# Fitting a helical minibinder to a Pleosporales transglycosylase SLT domain

A phenylalanine sits between a histidine and a proline in one loop of the target, a transglycosylase SLT domain-containing protein from Pleosporales. The starting design, a 69-residue minibinder, met this ring with two of its three helices. All structures and outcomes here were computed, and no affinity was measured.

Target sequence: MSGLMGIDAKTASCAGAPFPQECVNAERAAPAISASFTKYGLTSKGEQAAALAILLFESASFKYNKNHFPGRPGQGTYNMQMPNFNTEYAAAAGVSTAGTPAELVDRLNAKDELAFGSAAWYLSTKCSPAVRAALKTGSAEGWSQYLTVCVGTTQTEERNVIWRAALKGMGN

Starting binder: QFFSSSSESDRERKELVREVLREMKAQGIDVTPNVEDFVTVQLARIMDEIRNDPELREKYKKRFIELFR

Co-folded model of the target and the binder:
């Protein structure tokens, strides 16, 4: 909990959040994130830092948990997981996949453990052993491979700043 | 390792963020730090898609305005 605010001070408060119902502060997020690392076997600091960094970046420090832009139904929770992965994640977690993709995301967002568990689930189930091994080294190359090979997104300096802070915070 | 195309891409994206925020302010939107962060995150996710598509850039700029109006 205290380490999370040191990594990203914007997690301290939900004041002024553009989507207040979706915002969670560090005090509430930290135990759910820690539990997800245990549940999905992220035992290395490098893997934990990557999962934390993607949660922080994609949600703008936990300020929202659904895709409001461009507005893709079924994309959500704090890592902005794509709808097909959220269907798979829900099934793996014993959550109903019935109904619309938006309803499924609402069910995932109904419990902190589910909403904050998606990044660790994704890393543990979708990243290759090679990417995970690279992440375990704590290297910038491991982070780059996680983003571009496993997640399939663009590496940007905004993402790197958050990852460097997360990795530093994990080593403390 | 000496040169990274990502630094020019980062500069280009930051300029687009500023452009979007300026237009949102011109439309009367209260551009708080939280709104700025939201725009930054979205553009970081989609920049490759819109880099060479001015029509899509204008469409997404209007959607940012619509979302916060």
């Amino acid at each position: 909990m205290s380490g999370l605010m040191g990594i990203d001070a914007k997690t301290a408060s939900c004041a002024g959040a553009p989507f207040p119902q979706e915002c969670v502060n560090a005090e509430r997020a930290a135990p759910a994130i820690s539990a997800s690392f245990t549940k999905y076997g992220l035992t290395s600091k490098g893997e934990q830092a990557a999962a934390l960094a993607i949660l922080l970046f994609e949600s703008a420090s936990f300020k929202y948990n659904k895709n409001h832009f461009p507005g893709r139904p079924g994309q959500g929770t704090y890592n902005m997981q794509m709808p097909n992965f959220n269907t798979e994640y829900a099934a793996a977690a014993g959550v109903s996949t019935a109904g619309t993709p938006a309803e499924l995301v609402d069910r995932l967002n109904a419990k902190d453990e589910l909403a904050f568990g998606s990044a660790a689930w994704y890393l543990s189930t979708k990243c290759s052993p090679a990417v995970r091994a690279a992440l375990k080294t704590g290297s910038a190359e491991g982070w780059s491979q996680y983003l571009t090979v496993c997640v399939g997104t663009t590496q940007t300096e905004e993402r790197n700043v958050i990852w460097r802070a997360a990795l530093k915070g994990m080593g403390n | 390792q000496f040169f990274s195309s990502s630094s020019e891409s980062d500069r280009e994206r930051k300029e687009l963020v500023r452009e979007v925020l300026r237009e949102m302010k011109a439309q009367g939107i209260d551009v708080t730090p939280n709104v700025e962060d939201f725009v930054t995150v979205q553009l970081a996710r989609i920049m490759d898609e819109i880099r060479n598509d001015p029509e899509l850039r204008e469409k997404y700029k209007k959607r940012f305005i619509e979302l916060f109006r």

## Around the target's Phe69 loop

The first step, D37E+Q42E, came out behind the starting design in the prediction. On the binder's second helix, Glu37 still touched target Lys10 but lost the salt bridge that the shorter aspartate had made. Glu42 kept glutamine's hydrogen bond to target Tyr64, so the missing bridge was the more visible cost.

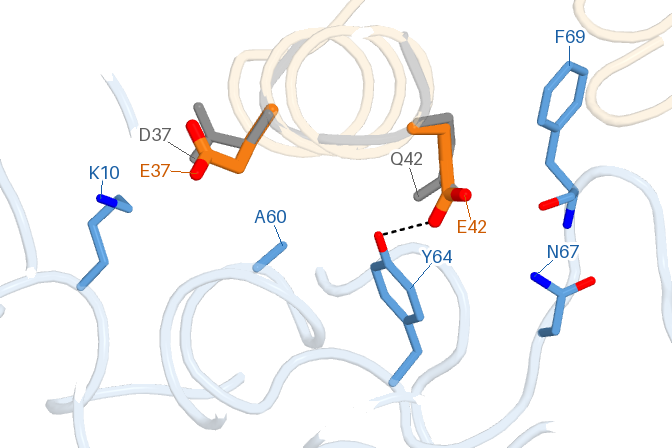
D37E and Q42E near target Lys10, Tyr64 and Phe69, with old side chains gray, new ones orange and target residues blue. Dashes in these pictures mark polar contacts in a single prediction; the description keeps to bonds found in a majority of the models.

D37N+Y60R+F68E fell far behind, with no reliable docked model. It removed the charge facing target Lys10 and put charges where third-helix rings had lain against target Phe69, Pro70 and Pro18, probably a poor trade on such nonpolar surfaces.

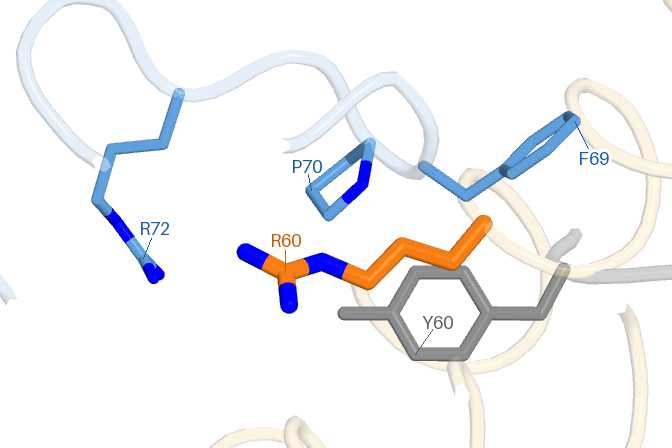
Y60R beside target Phe69, Pro70 and Arg72.

The prediction also put A44L+F64S far behind and could not place the binder with confidence. Leucine may have crowded the spot where Ala44 met target Phe57, while serine gave up the ring that binder Phe64 had set against target Phe69.

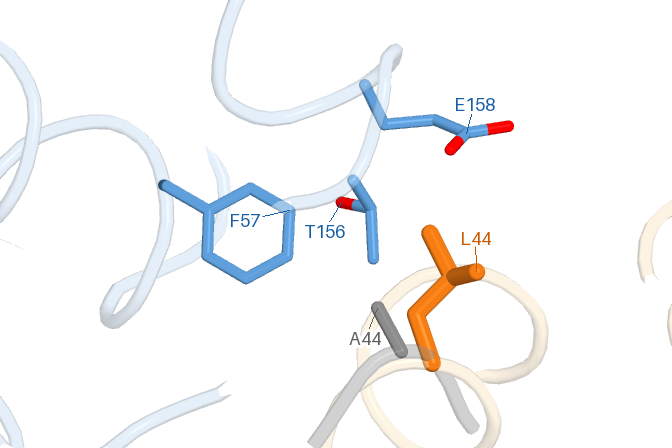
A44L beside target Phe57, Thr156 and Glu158.

## The edges of the site

D10Y+N34A+R45K+I46Y came out ahead in the prediction and became the best design so far. On the first helix, Asp10 had hydrogen-bonded to the target backbone but sat near the like charges of target Glu157 and Glu158. Tyrosine rested against both, plausibly relieving repulsion.

On the second helix, Ala34 gave up asparagine's hydrogen bonds to the backbone of target Ala15 and Gly16 and touched target Lys63, while binder Thr32 picked up a bond to Gly16. Lys45 preserved the salt bridge to target Glu58, and Tyr46 reached target Pro70 as well as Phe69. No single replacement could be credited.

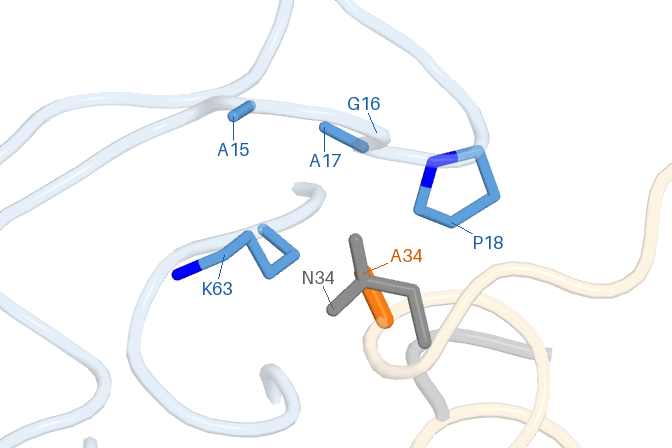
N34A beside target Ala15, Gly16, Pro18 and Lys63.

Adding F3P+V35I+M47W moved the design ahead again in the prediction, and all three were kept. Ile35 lay against target Pro18, as valine had, and neither position 3 nor 47 made lasting target contact before or after. Binder Tyr46 gained a hydrogen bond to the backbone of target Phe69, but the contacts explained little else.

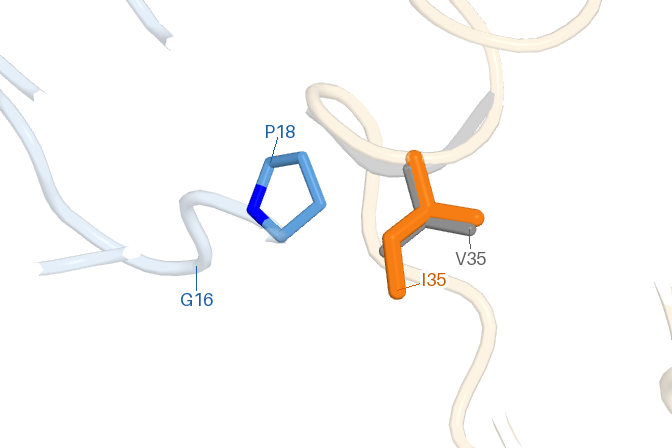
V35I beside target Gly16 and Pro18.

F38M+Q42N+K45R+F64Y landed far behind the best design so far. Binder Phe38 had nestled among target Phe19, Tyr64, His68 and Phe69, and methionine reached only the first two. The shorter Asn42 lost the hydrogen bond to target Tyr64. Arg45 kept the salt bridge and binder Tyr64 still touched Phe69, which pointed toward positions 38 and 42.

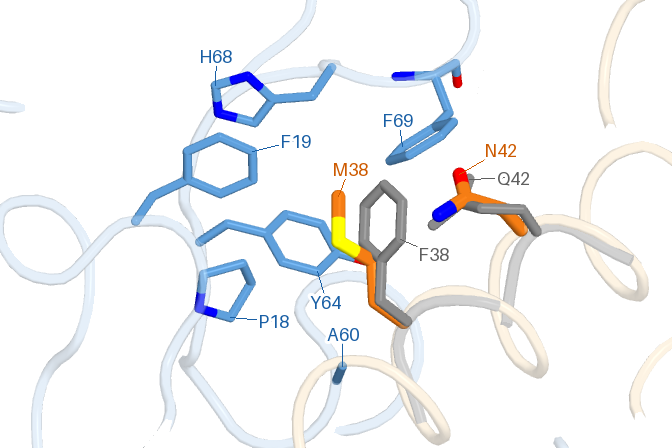
F38M and Q42N among target Phe19, Tyr64, His68 and Phe69.

With S4P+S7P, the prediction came out ahead, giving a new best design so far. Ser4, in the binder's opening loop, had only grazed the target, whereas Pro4 settled on target Thr154, which also gained a hydrogen bond from binder Asp48. Position 7 stayed clear of the target. Proline restricts the backbone, so the pair may have steadied the lead into the first helix.

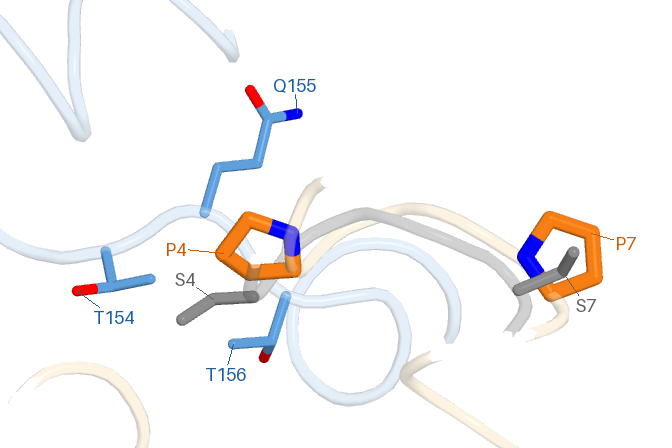
S4P and S7P near target Thr154, Gln155 and Thr156.

## The second helix and its neighbors

I35A+Q42K+A44V+Y60F came out behind in the prediction. Ala35 no longer reached target Pro18. Lys42 bonded to the backbone of target Phe69 instead of to target Tyr64, and binder Tyr46 lost its hold on Phe69, perhaps displaced. Val44 and Phe60 retained their predecessors' contacts.

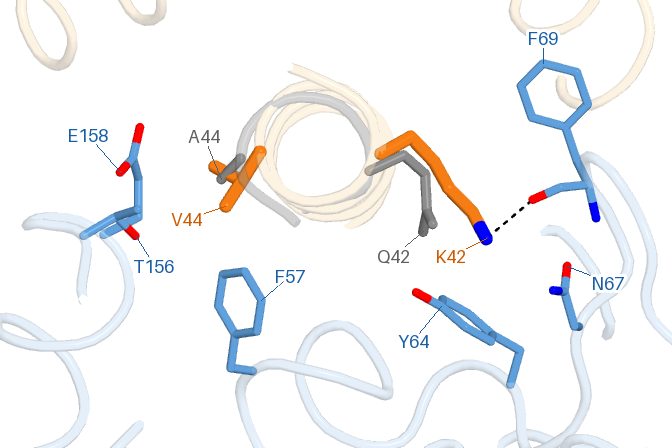
A44V and Q42K near target Phe57, Tyr64, Phe69 and Glu158.

Far behind came R13K+K45E+R63V, for which no dependable complex emerged. Glu45 put a negative charge where lysine had paired with target Glu58, a likely source of repulsion. Also gone were the arginines that had bridged to target Glu158 and hydrogen-bonded to the backbone of target His68, although Lys13 kept a positive charge.

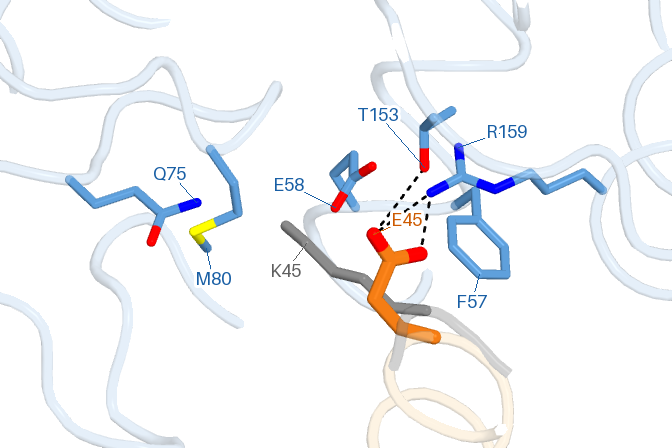
K45E near target Phe57, Glu58 and Arg159.

F38E+K45R likewise finished far behind, without a trustworthy pose. Arginine at 45 had paired with target Glu58 in the starting design, so suspicion fell on Glu38. A carboxylate among aromatic rings would shed water with little in return.

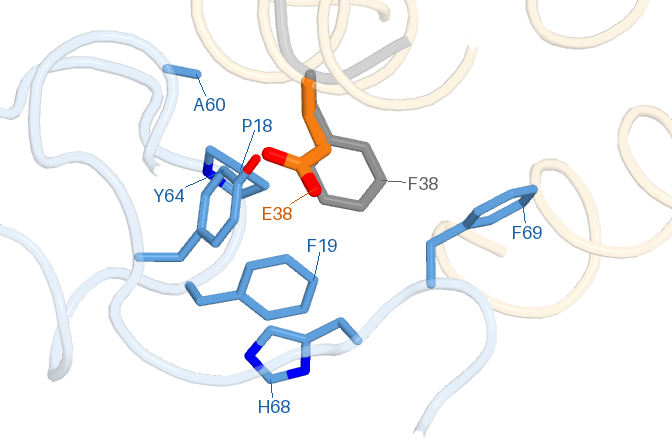
F38E, laid onto the earlier design's pose, among target Phe19, Tyr64, His68 and Phe69.

The step P4S+Y10D+V41I+Y46G ended far behind in the prediction. Ser4 traded packing on target Thr154 for a hydrogen bond to target Gln155, and Asp10 brought back the like charge beside the target's glutamates. Gly46, which also tends to weaken a helix, abandoned target Phe69 and Pro70. Ile41 touched target Phe57 and Ala60 just as valine had.

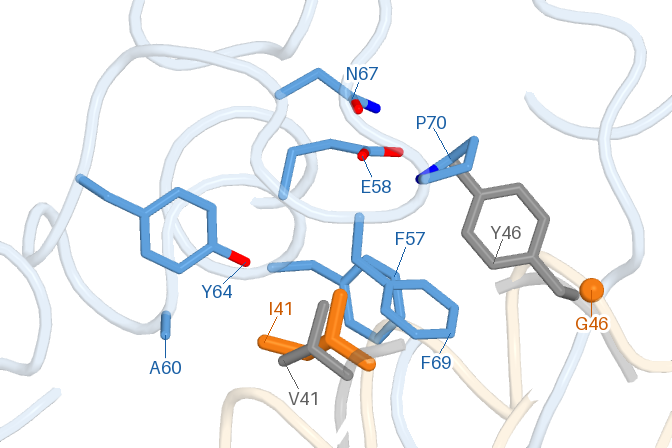
V41I and Y46G near target Phe57, Ala60, Phe69 and Pro70.

D37N+L67W trailed far behind too. Neutral Asn37 hydrogen-bonded to the backbone of target Ala60 but could not form the salt bridge with target Lys10. On the third helix, Trp67 added target Phe19 to leucine's contact with target His68, yet binder Phe38 lost target Phe69, possibly nudged by the bulky ring.

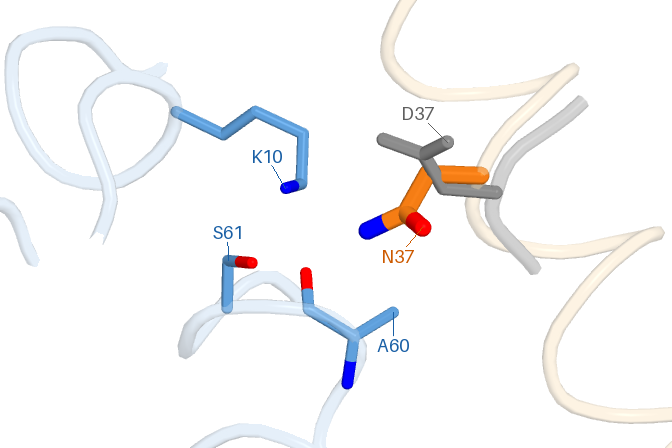
D37N beside target Lys10, Ala60 and Ser61.

The prediction left R13E+F38I+V41Q+F64Y far behind. Glu13 turned a salt bridge with target Glu158 into a meeting of like charges. Ile38 shifted toward target Pro18, Ala60 and Lys63, keeping only Tyr64 of its aromatic partners, while binder Tyr64 stayed on target Phe69. Gln41 added hydrogen bonds to the target's Phe57 backbone and Tyr64, but the binder's bridge to target Lys10 disappeared.

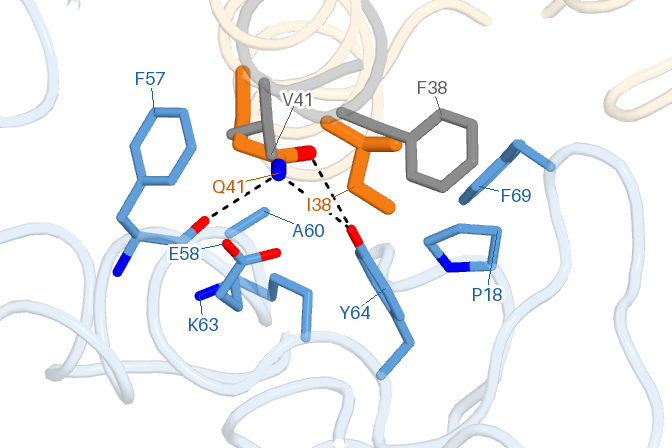
F38I and V41Q near target Pro18, Phe57, Ala60 and Tyr64.

## From the Gly16 loop across to Glu158

P4Q+A34M+Y46I came out far behind in the prediction. Met34 spread onto target Gly16, Ala17 and Pro18, while binder Thr32 lost its hydrogen bond there. Gln4 let go of target Thr154, and Ile46 kept packing on target Phe69 but lost the backbone bond and Pro70. Binder Arg13 also packed less closely. Extra contact at one edge apparently did not repay losses elsewhere.

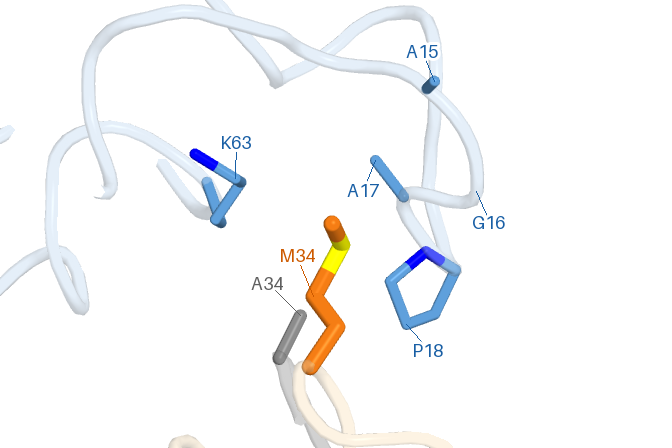
A34M beside target Gly16, Ala17, Pro18 and Lys63.

Y10S+A34D+V41G+K45S dropped far behind, and the modelled binder shifted position. Ser10, Gly41 and Ser45 made no steady contact, giving up the packing on target Glu157, Glu158, Phe57 and Ala60 and the bridge to target Glu58. Asp34 touched target Gly16 instead of pairing with target Lys63. The smaller side chains probably left too little to hold the helices in place.

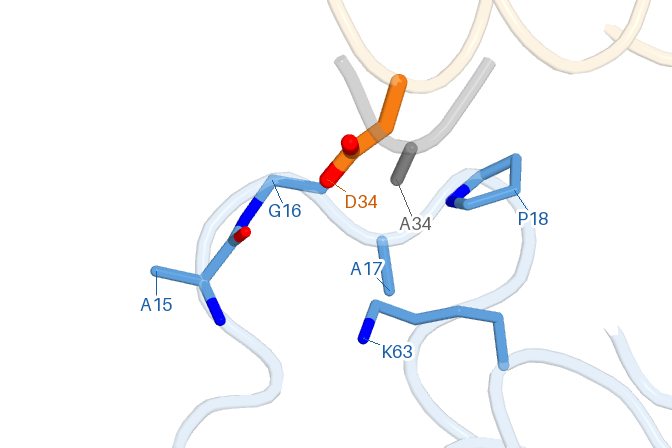
A34D beside target Gly16 and Lys63.

For F38A+T40Y+A44P, the predicted result was again far behind. Ala38 touched only target Tyr64, largely vacating the aromatic cluster, and binder Gln42 lost its bond to that tyrosine. Tyr40 leaned on target Glu158, which threonine had merely brushed. Pro44 lost target Phe57, and a proline in mid-helix may also have distorted the backbone.

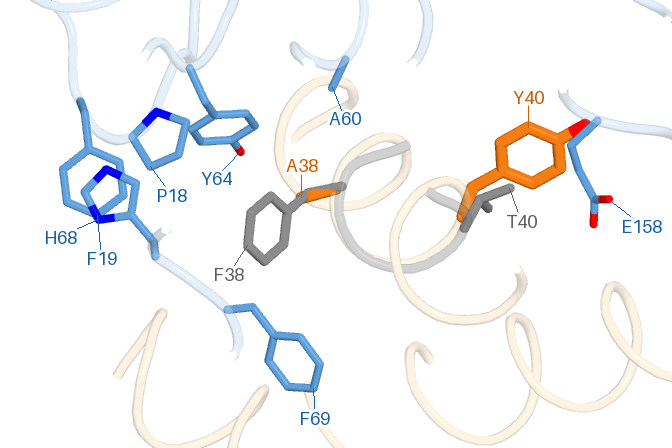
F38A and T40Y near target Phe19, Tyr64, Phe69 and Glu158.

## The whole interface

The best design overall carried F3P+S4P+S7P+D10Y+N34A+V35I+R45K+I46Y+M47W. It came out far ahead of the start in the prediction, with a confidently modelled interface.

Final binder: QFPPSSPESYRERKELVREVLREMKAQGIDVTPAIEDFVTVQLAKYWDEIRNDPELREKYKKRFIELFR

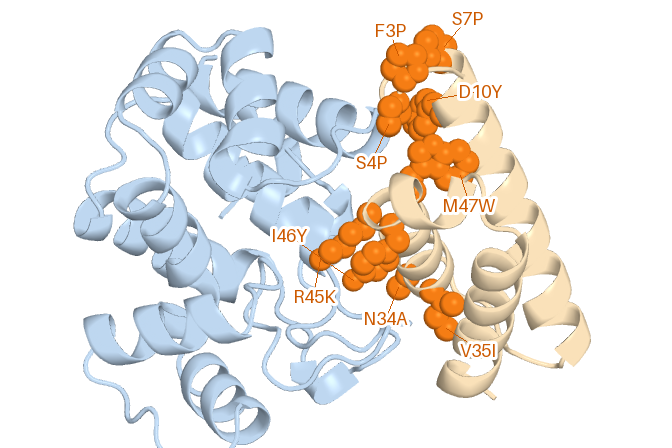
The final complex, with the target pale blue, the binder pale orange and side chains that differ from the start as orange spheres.

Because replacements always came in groups, the preferences at single positions are inferences. The predictions favored an aromatic center, with binder Phe38 among target Phe19, Tyr64, His68 and Phe69, and binder Tyr46, Tyr60 and Phe64 around Phe69. Beside it, they favored Gln42 bonding to target Tyr64, compact nonpolar Val41 and Ala44 on target Phe57, and Ile35 and Phe68 on target Pro18.

Around that center, they favored matched charges: binder Asp37 for target Lys10, Arg13 for target Glu158 and Lys45 for target Glu58. The edges suited a neutral tyrosine at binder position 10, alanine at 34 and prolines near the N terminus.

The predictions argued against acids at binder positions 10, 13 and 45, nonaromatic side chains at 38, loss of the aspartate at 37, and glycine or proline within the second helix. New contacts did not rescue designs that had surrendered the aromatic packing or the salt bridges.